# Reading a minibinder interface on ATP synthase subunit delta

The target is bacterial ATP synthase subunit delta: MTGSKVAKRYAKALFSIGQEDRKVEEYAKALTAFTELYRKNPDFAGAISTRIFAMEDRKRVLNAVLDKSGLSGPVRNFLSLLLDKDRISAVEGITRYYGRLVDEASNIARAEVFVPRPLKTDALSRLEKSLGQMISKQVKLEVREDPSLIGGIMVKVGDLVLDGSMKAQLRGLRESL

The starting minibinder is: SFEERALRLIEKLQAILKEADEGPSGEKKKELLERAEEIIKMLEEVMKKPDYISLKTVIKAVVTYLLMRREIRKAQ

Folding the sequences together gives this model.
């Protein structure tokens, strides 16, 4: 509860700044880049998120990593604030919620596509177009391989789950599998 | 190279951390931590040239730095 509520608050704050600066997507890219670094380096993530290290030392460490990463401006200040408040561990949730705010403002729906094997690039593009026409939004696919799928492709958009029922609209993609 | 110098300094700090964890006497531990502070200063100077040091090495350096700073602060 507190982690989700905290992540939403911080994401909304950064998003508001991004709207004022007209750099919402630029800030999304910067925030995502740091979050990838955070996730890929658990020793670093654990070290800066605990109070057993002095705040001064954790700040120096964060600054060194941000300097190497070339991060500056409002996103850098935002990350420093998260550290000051001992909320840097929420950065993954914040990034996820910020992305949803960006998508909502751009009329974008994210869809999970579960496939038994990798899709070709042109198949992905056709699927995105077909789904977009169906739901009247721009669709971005997140493909997941699930070898246990027996009935072919499954698509999840929000609370909607689309499997075999889209068979006719996805016919060209079956040939790509 | 700066990368190699950084890695050597990191290895020296890691060795001091291991030795300090083995429970030396107060005087010997003080000597170890004083040496660690000098190595930290050297590492900070090398790290001022970040374009020549990989991100992987920067991450190793900052984690090692935090562990060492904690030991130094505990002794103060």
């Amino acid at each position: 509860m507190t982690g989700s509520k905290v992540a939403k608050r911080y994401a909304k704050a950064l998003f508001s700044i991004g709207q004022e600066d007209r750099k919402v997507e630029e800030y999304a890219k910067a925030l995502t880049a740091f979050t990838e670094l955070y996730r890929k380096n658990p020793d670093f993530a654990g070290a800066i998120s605990t109070r057993i290290f002095a705040m001064e030392d954790r700040k120096r460490v964060l600054n060194a990593v941000l300097d190497k990463s070339g991060l500056s401006g409002p996103v850098r200040n935002f990350l420093s604030l998260l550290l000051d408040k001992d909320r840097i561990s929420a950065v993954e949730g914040i990034t996820r919620y910020y992305g949803r705010l960006v998508d909502e403002a751009s009329n974008i729906a994210r869809a999970e596509v579960f496939v038994p094997r990798p899709l070709k690039t042109d198949a992905l593009s056709r699927l995105e177009k077909s789904l977009g026409q169906m739901i009247s939004k721009q669709v971005k696919l997140e493909v997941r391989e699930d070898p246990s799928l027996i009935g072919g492709i499954m698509v999840k958009v929000g609370d909607l789950v689309l499997d075999g029922s889209m068979k006719a609209q996805l016919r060209g993609l079956r040939e790509s599998l | 190279s700066f990368e190699e110098r950084a890695l050597r300094l990191i290895e020296k700090l890691q060795a001091i951390l291991k030795e300090a964890d083995e429970g030396p006497s107060g005087e010997k531990k003080k000597e170890l931590l004083e040496r660690a502070e000098e190595i930290i200063k050297m590492l900070e100077e090398v790290m001022k040239k970040p374009d020549y040091i990989s991100l992987k090495t920067v991450i190793k350096a900052v984690v090692t730095y935090l562990l060492m700073r904690r030991e130094i602060r505990k002794a103060q």

All structures and binding outcomes here are computed predictions, not experimental measurements.

## The binder's third helix

Under R70->M, the predicted affinity moves sharply downward. In the starting design, binder R70 lies against target I52 and F53; with methionine, the binder has no reliable placement. Methionine offers similar hydrocarbon, so arginine's reach or charge may matter, though the contacts do not say which.

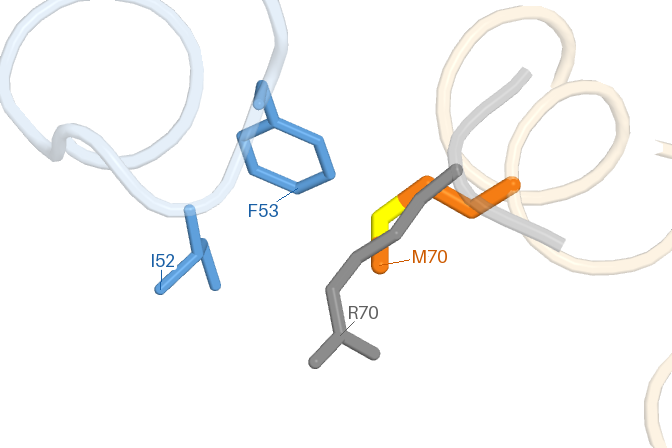
R70->M beside target I52 and F53, with the old side chain gray, the new one orange and target residues blue. Throughout, dashed lines are the polar contacts of just the one model drawn; the text goes by what most predictions agree on, which may be fewer bonds.

A quick look at V63->A: it seems to hurt predicted binding badly. Binder V63 rests on target D43 and F44, and trimming it leaves the modelled complex uncertain. Alanine is probably too small to cover this patch.

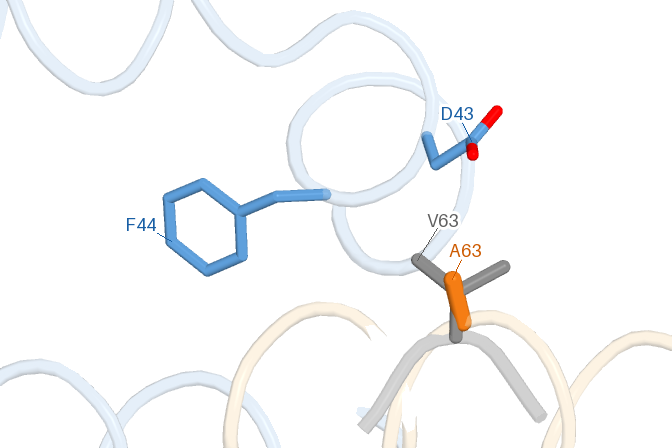
V63->A with target D43 and F44.

For V62->L, predicted binding deteriorates relative to the running best, still the starting design. Binder V62 meets target V61 and V65, whereas leucine yields no dependable binding geometry. Both side chains are hydrophobic, which suggests a problem of size or shape.

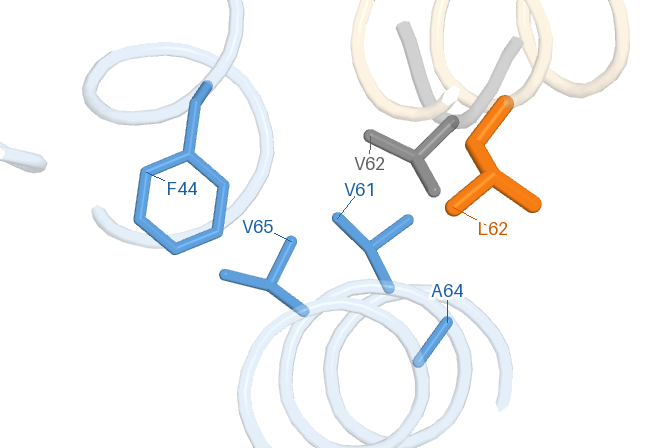
V62->L among target F44, V61, A64 and V65.

The V62->F variant is predicted to bind the target far worse. Valine's fit against target V61 and V65 again gives way to an uncertain complex. The penalty grows from leucine to phenylalanine, as it would if space were tight.

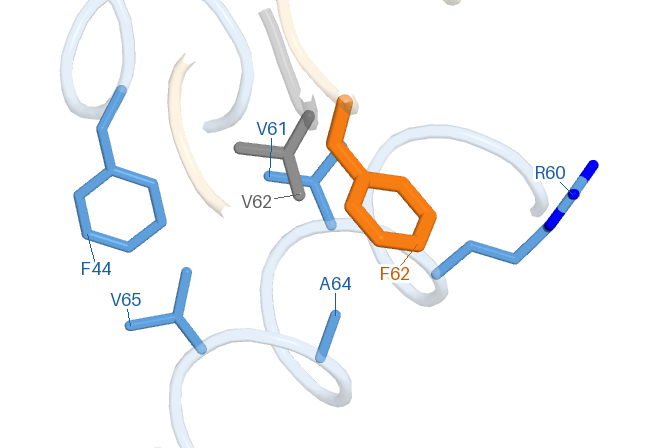
V62->F among target F44, R60, V61, A64 and V65.

If V58->Y is applied to the binder, binding is expected to go down steeply. Binder V58 sits against target K68, and the tyrosine variant cannot be placed with confidence. A large, rigid ring may not fit where compact valine does.

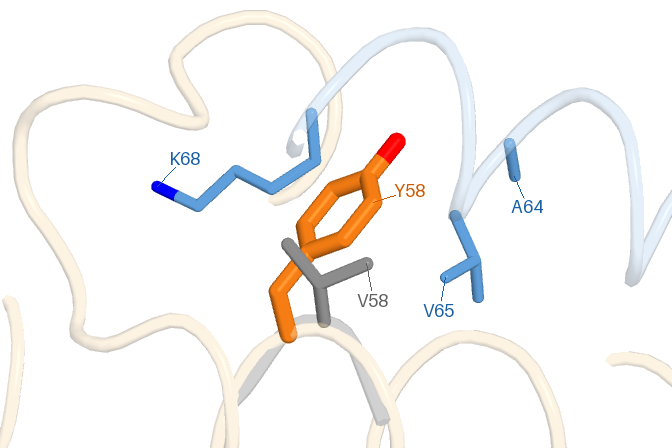
V58->Y near target A64, V65 and K68.

## The connecting loop

Under Y52->K, modelled affinity moves downward. Binder Y52, in the loop before helix 3, has no stable contact with the target, yet lysine makes the docking uncertain. The contacts do not explain this; perhaps the ring supports the loop's shape.

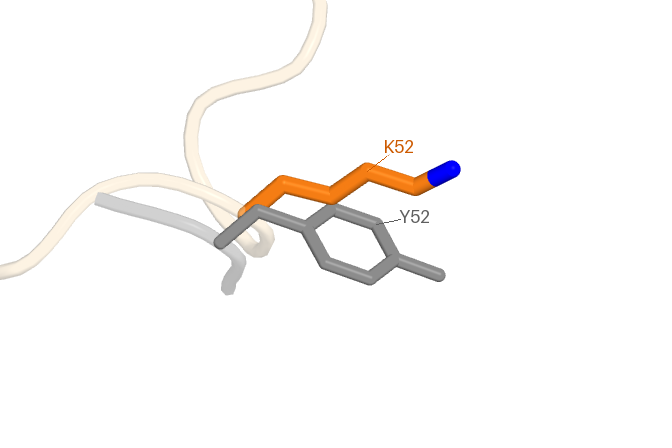
Y52->K, with no target residue close enough to draw.

## Facing target F53 and F44

A quick look at L67->K: it seems to help predicted binding. Binder L67 in helix 3 leans on target F53, and lysine keeps that contact. Its hydrocarbon stem could cover the ring while its charged tip stays in water, although no new contact accounts for the gain. This design becomes the running best, and K67 is carried forward.

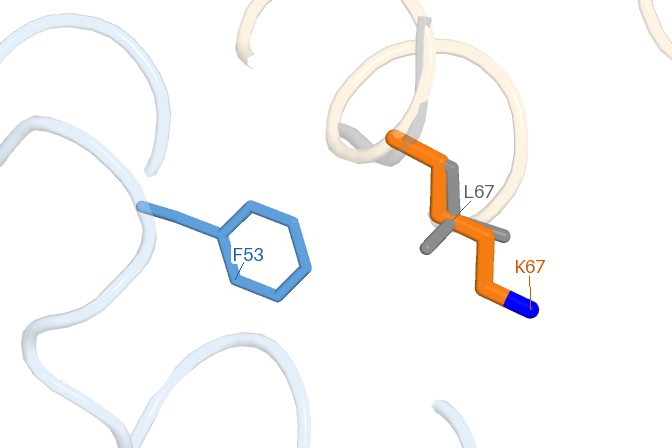
L67->K beside target F53.

For V63->F, predicted binding deteriorates greatly relative to the new running best. Valine's packing against target D43 and F44 is replaced by no trustworthy arrangement. Since alanine also fares poorly, binder position 63 appears to need an intermediate size.

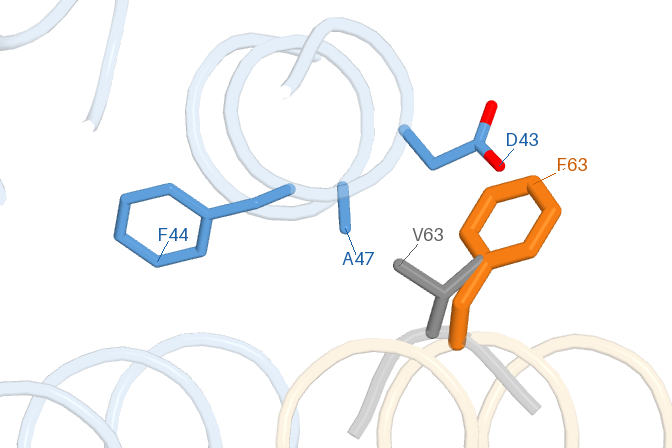
V63->F with target D43, F44 and A47.

## The binder's first helix

The A20->I variant is predicted to bind about equally well. Neither residue at this helix 1 position makes a lasting contact with the target, so the added hydrocarbon presumably has nothing to engage. The running best keeps A20.

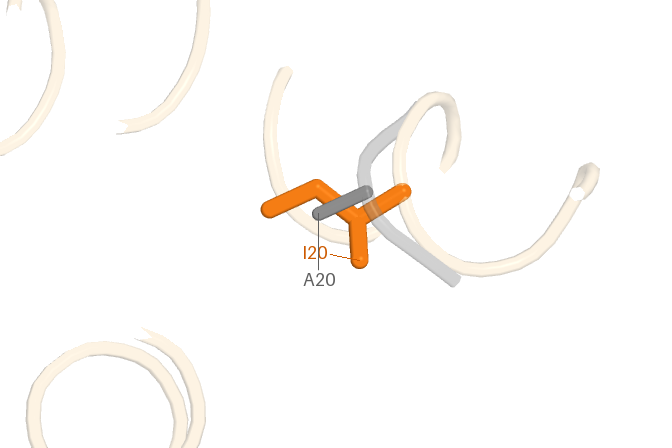
A20->I, with no target residue close enough to draw.

## Toward the ends of helix 3

If L55->R is applied, binding is expected to go down a long way. Binder L55, early in helix 3, nestles against target L37 and K68; arginine leaves the binder's position unresolved. A positive charge probably suits neither the nonpolar leucine nor the like-charged lysine.

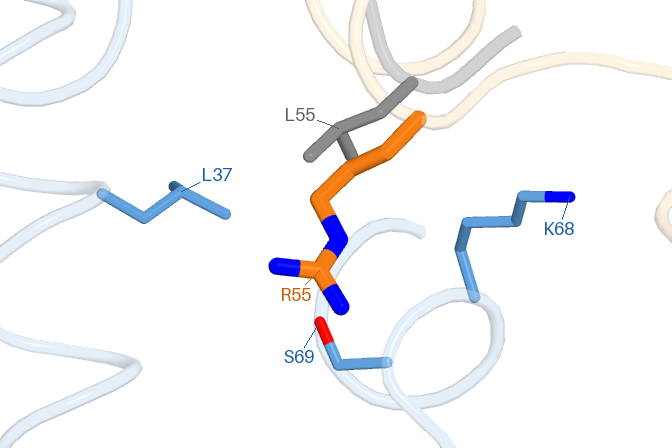
L55->R near target L37, K68 and S69.

Under R69->Y, computed affinity moves far downward. Binder R69 lies against target D57 and forms a salt bridge with it, while neutral tyrosine finds no steady partner. The binder also loses the salt bridge from E44 to target R60, and the packing of Y65 on target V61 and L66 on target R58. The original charge pair may therefore help seat the wider interface.

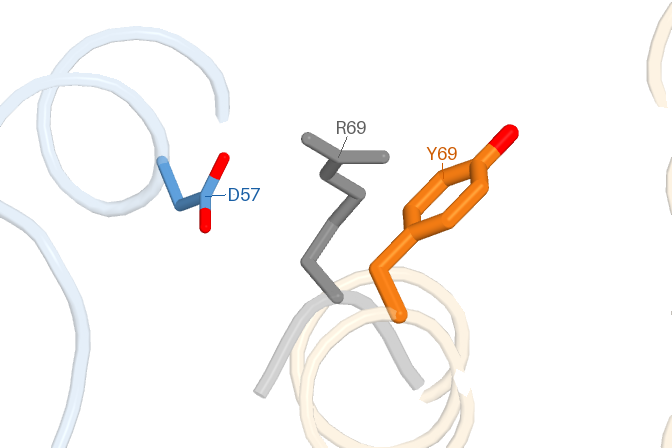
R69->Y beside target D57.

## The middle of the interface

A quick look at V62->G: it seems to help predicted binding greatly. In the running best, binder V62 contacts target F44, V61 and V65, whereas glycine only grazes V61. New packing appears elsewhere: binder E44 on target R60, binder M47 on target A64, and binder P50 on target D67. P50 does lose its backbone hydrogen bond to target K68.

Glycine usually destabilizes a helix, but here removing the side chain may let helix 2 and the loop settle closer to the target. That reading also fits the penalties for leucine and phenylalanine. G62 joins K67 in the running best.

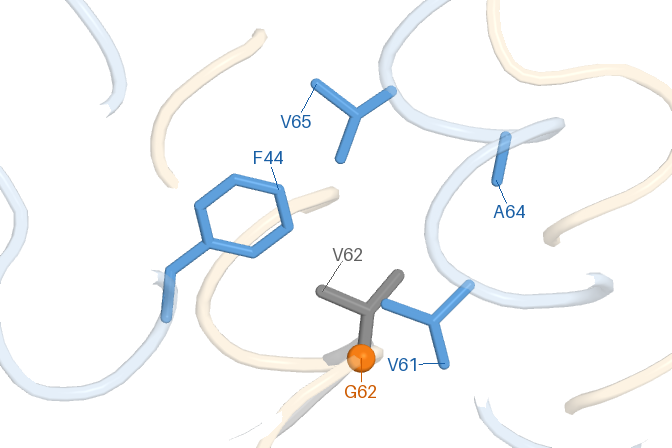
V62->G among target F44, V61, A64 and V65.

For L66->I, predicted binding persists about unchanged relative to the running best. Isoleucine retains leucine's contacts with target A47, F53, D57, R58 and V61. Binder M47 gains target V61, while binder I59 loses target N41 and F44, and binder V63 loses F44. Matching size and hydrophobicity seem sufficient, but the mutation is not carried forward.

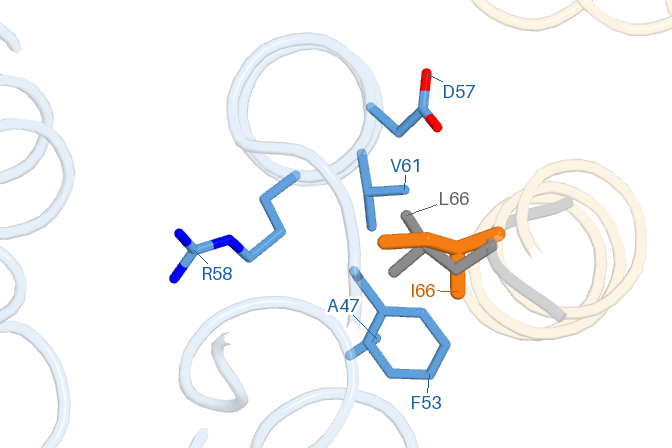
L66->I among target A47, F53, D57, R58 and V61.

The I59->M variant is modelled to bind about as well as the running best. Binder I59 touches target L37, N41 and F44, and methionine keeps all but L37. This site appears to tolerate a more flexible hydrophobic chain. I59 stays.

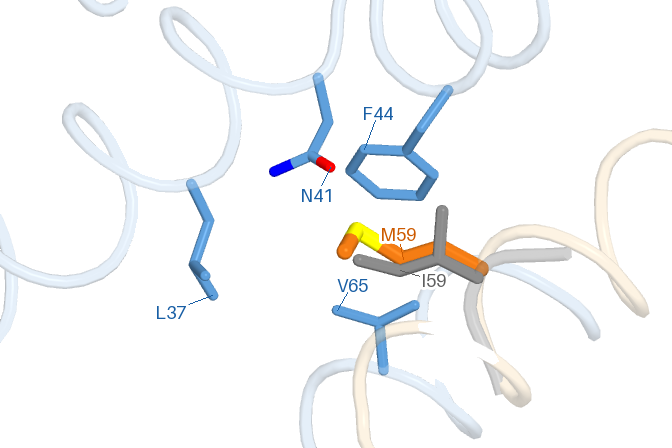
I59->M with target L37, N41, F44 and V65.

If V63->W is applied, binding is expected to go down severely. Tryptophan keeps target D43 but trades valine's contact with target F44 for A47 and F53. Reaching more residues need not mean fitting better: together with alanine and phenylalanine, this suggests a site sized for valine.

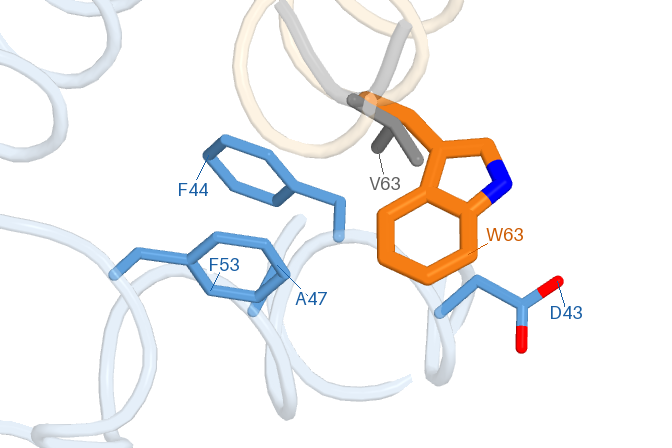
V63->W with target D43, F44, A47 and F53.

Under L66->Q, predicted affinity moves steeply downward. Glutamine keeps leucine's contacts except target R58 and hydrogen-bonds to the backbone of target A47. Binder Y65 gains a hydrogen bond to target D57. Binder M47, I59 and V63 gain and lose the same contacts as with L66->I, so those shifts alone cannot explain the drop. More likely, the new hydrogen bonds fail to repay the cost of taking a polar amide out of water.

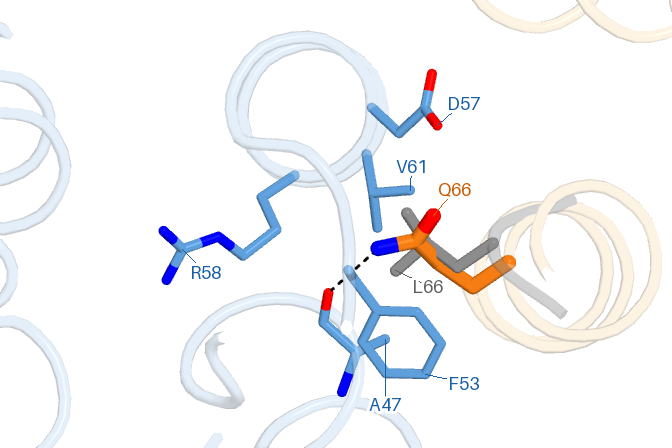
L66->Q among target A47, F53, D57, R58 and V61.

## The whole interface

The best design overall carries V62->G + L67->K. It has a confidently modelled interface and is predicted to bind far better than the start.

Its sequence is: SFEERALRLIEKLQAILKEADEGPSGEKKKELLERAEEIIKMLEEVMKKPDYISLKTVIKAGVTYLKMRREIRKAQ

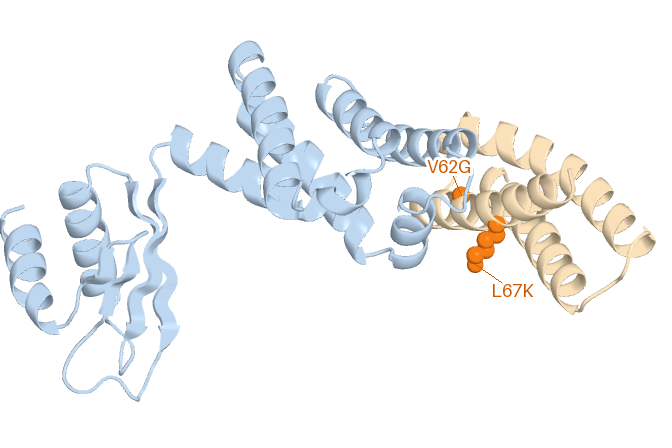
The final complex, with the target pale blue, the binder pale orange and side chains that differ from the start as orange spheres.

The predictions favor a binder whose third helix presents medium-sized aliphatic side chains: L55 and V58 toward target K68, isoleucine or methionine at 59 and valine at 63 toward target F44, and leucine or isoleucine at 66 between target F53 and V61. Binder position 62 does best as glycine, and 67 prefers lysine to leucine.

Around that strip, they favor complementary charges, with binder R69 and R73 facing target D57, R73 also reaching target E56, and binder E44 facing target R60, which binder Y65 also hydrogen-bonds. Binder R70 and Y52 are worth keeping. The predictions argue against bulk at binder positions 58 and 62, alanine or aromatic rings at 63, arginine at 55, a polar amide at 66, and losing the salt bridge at 69.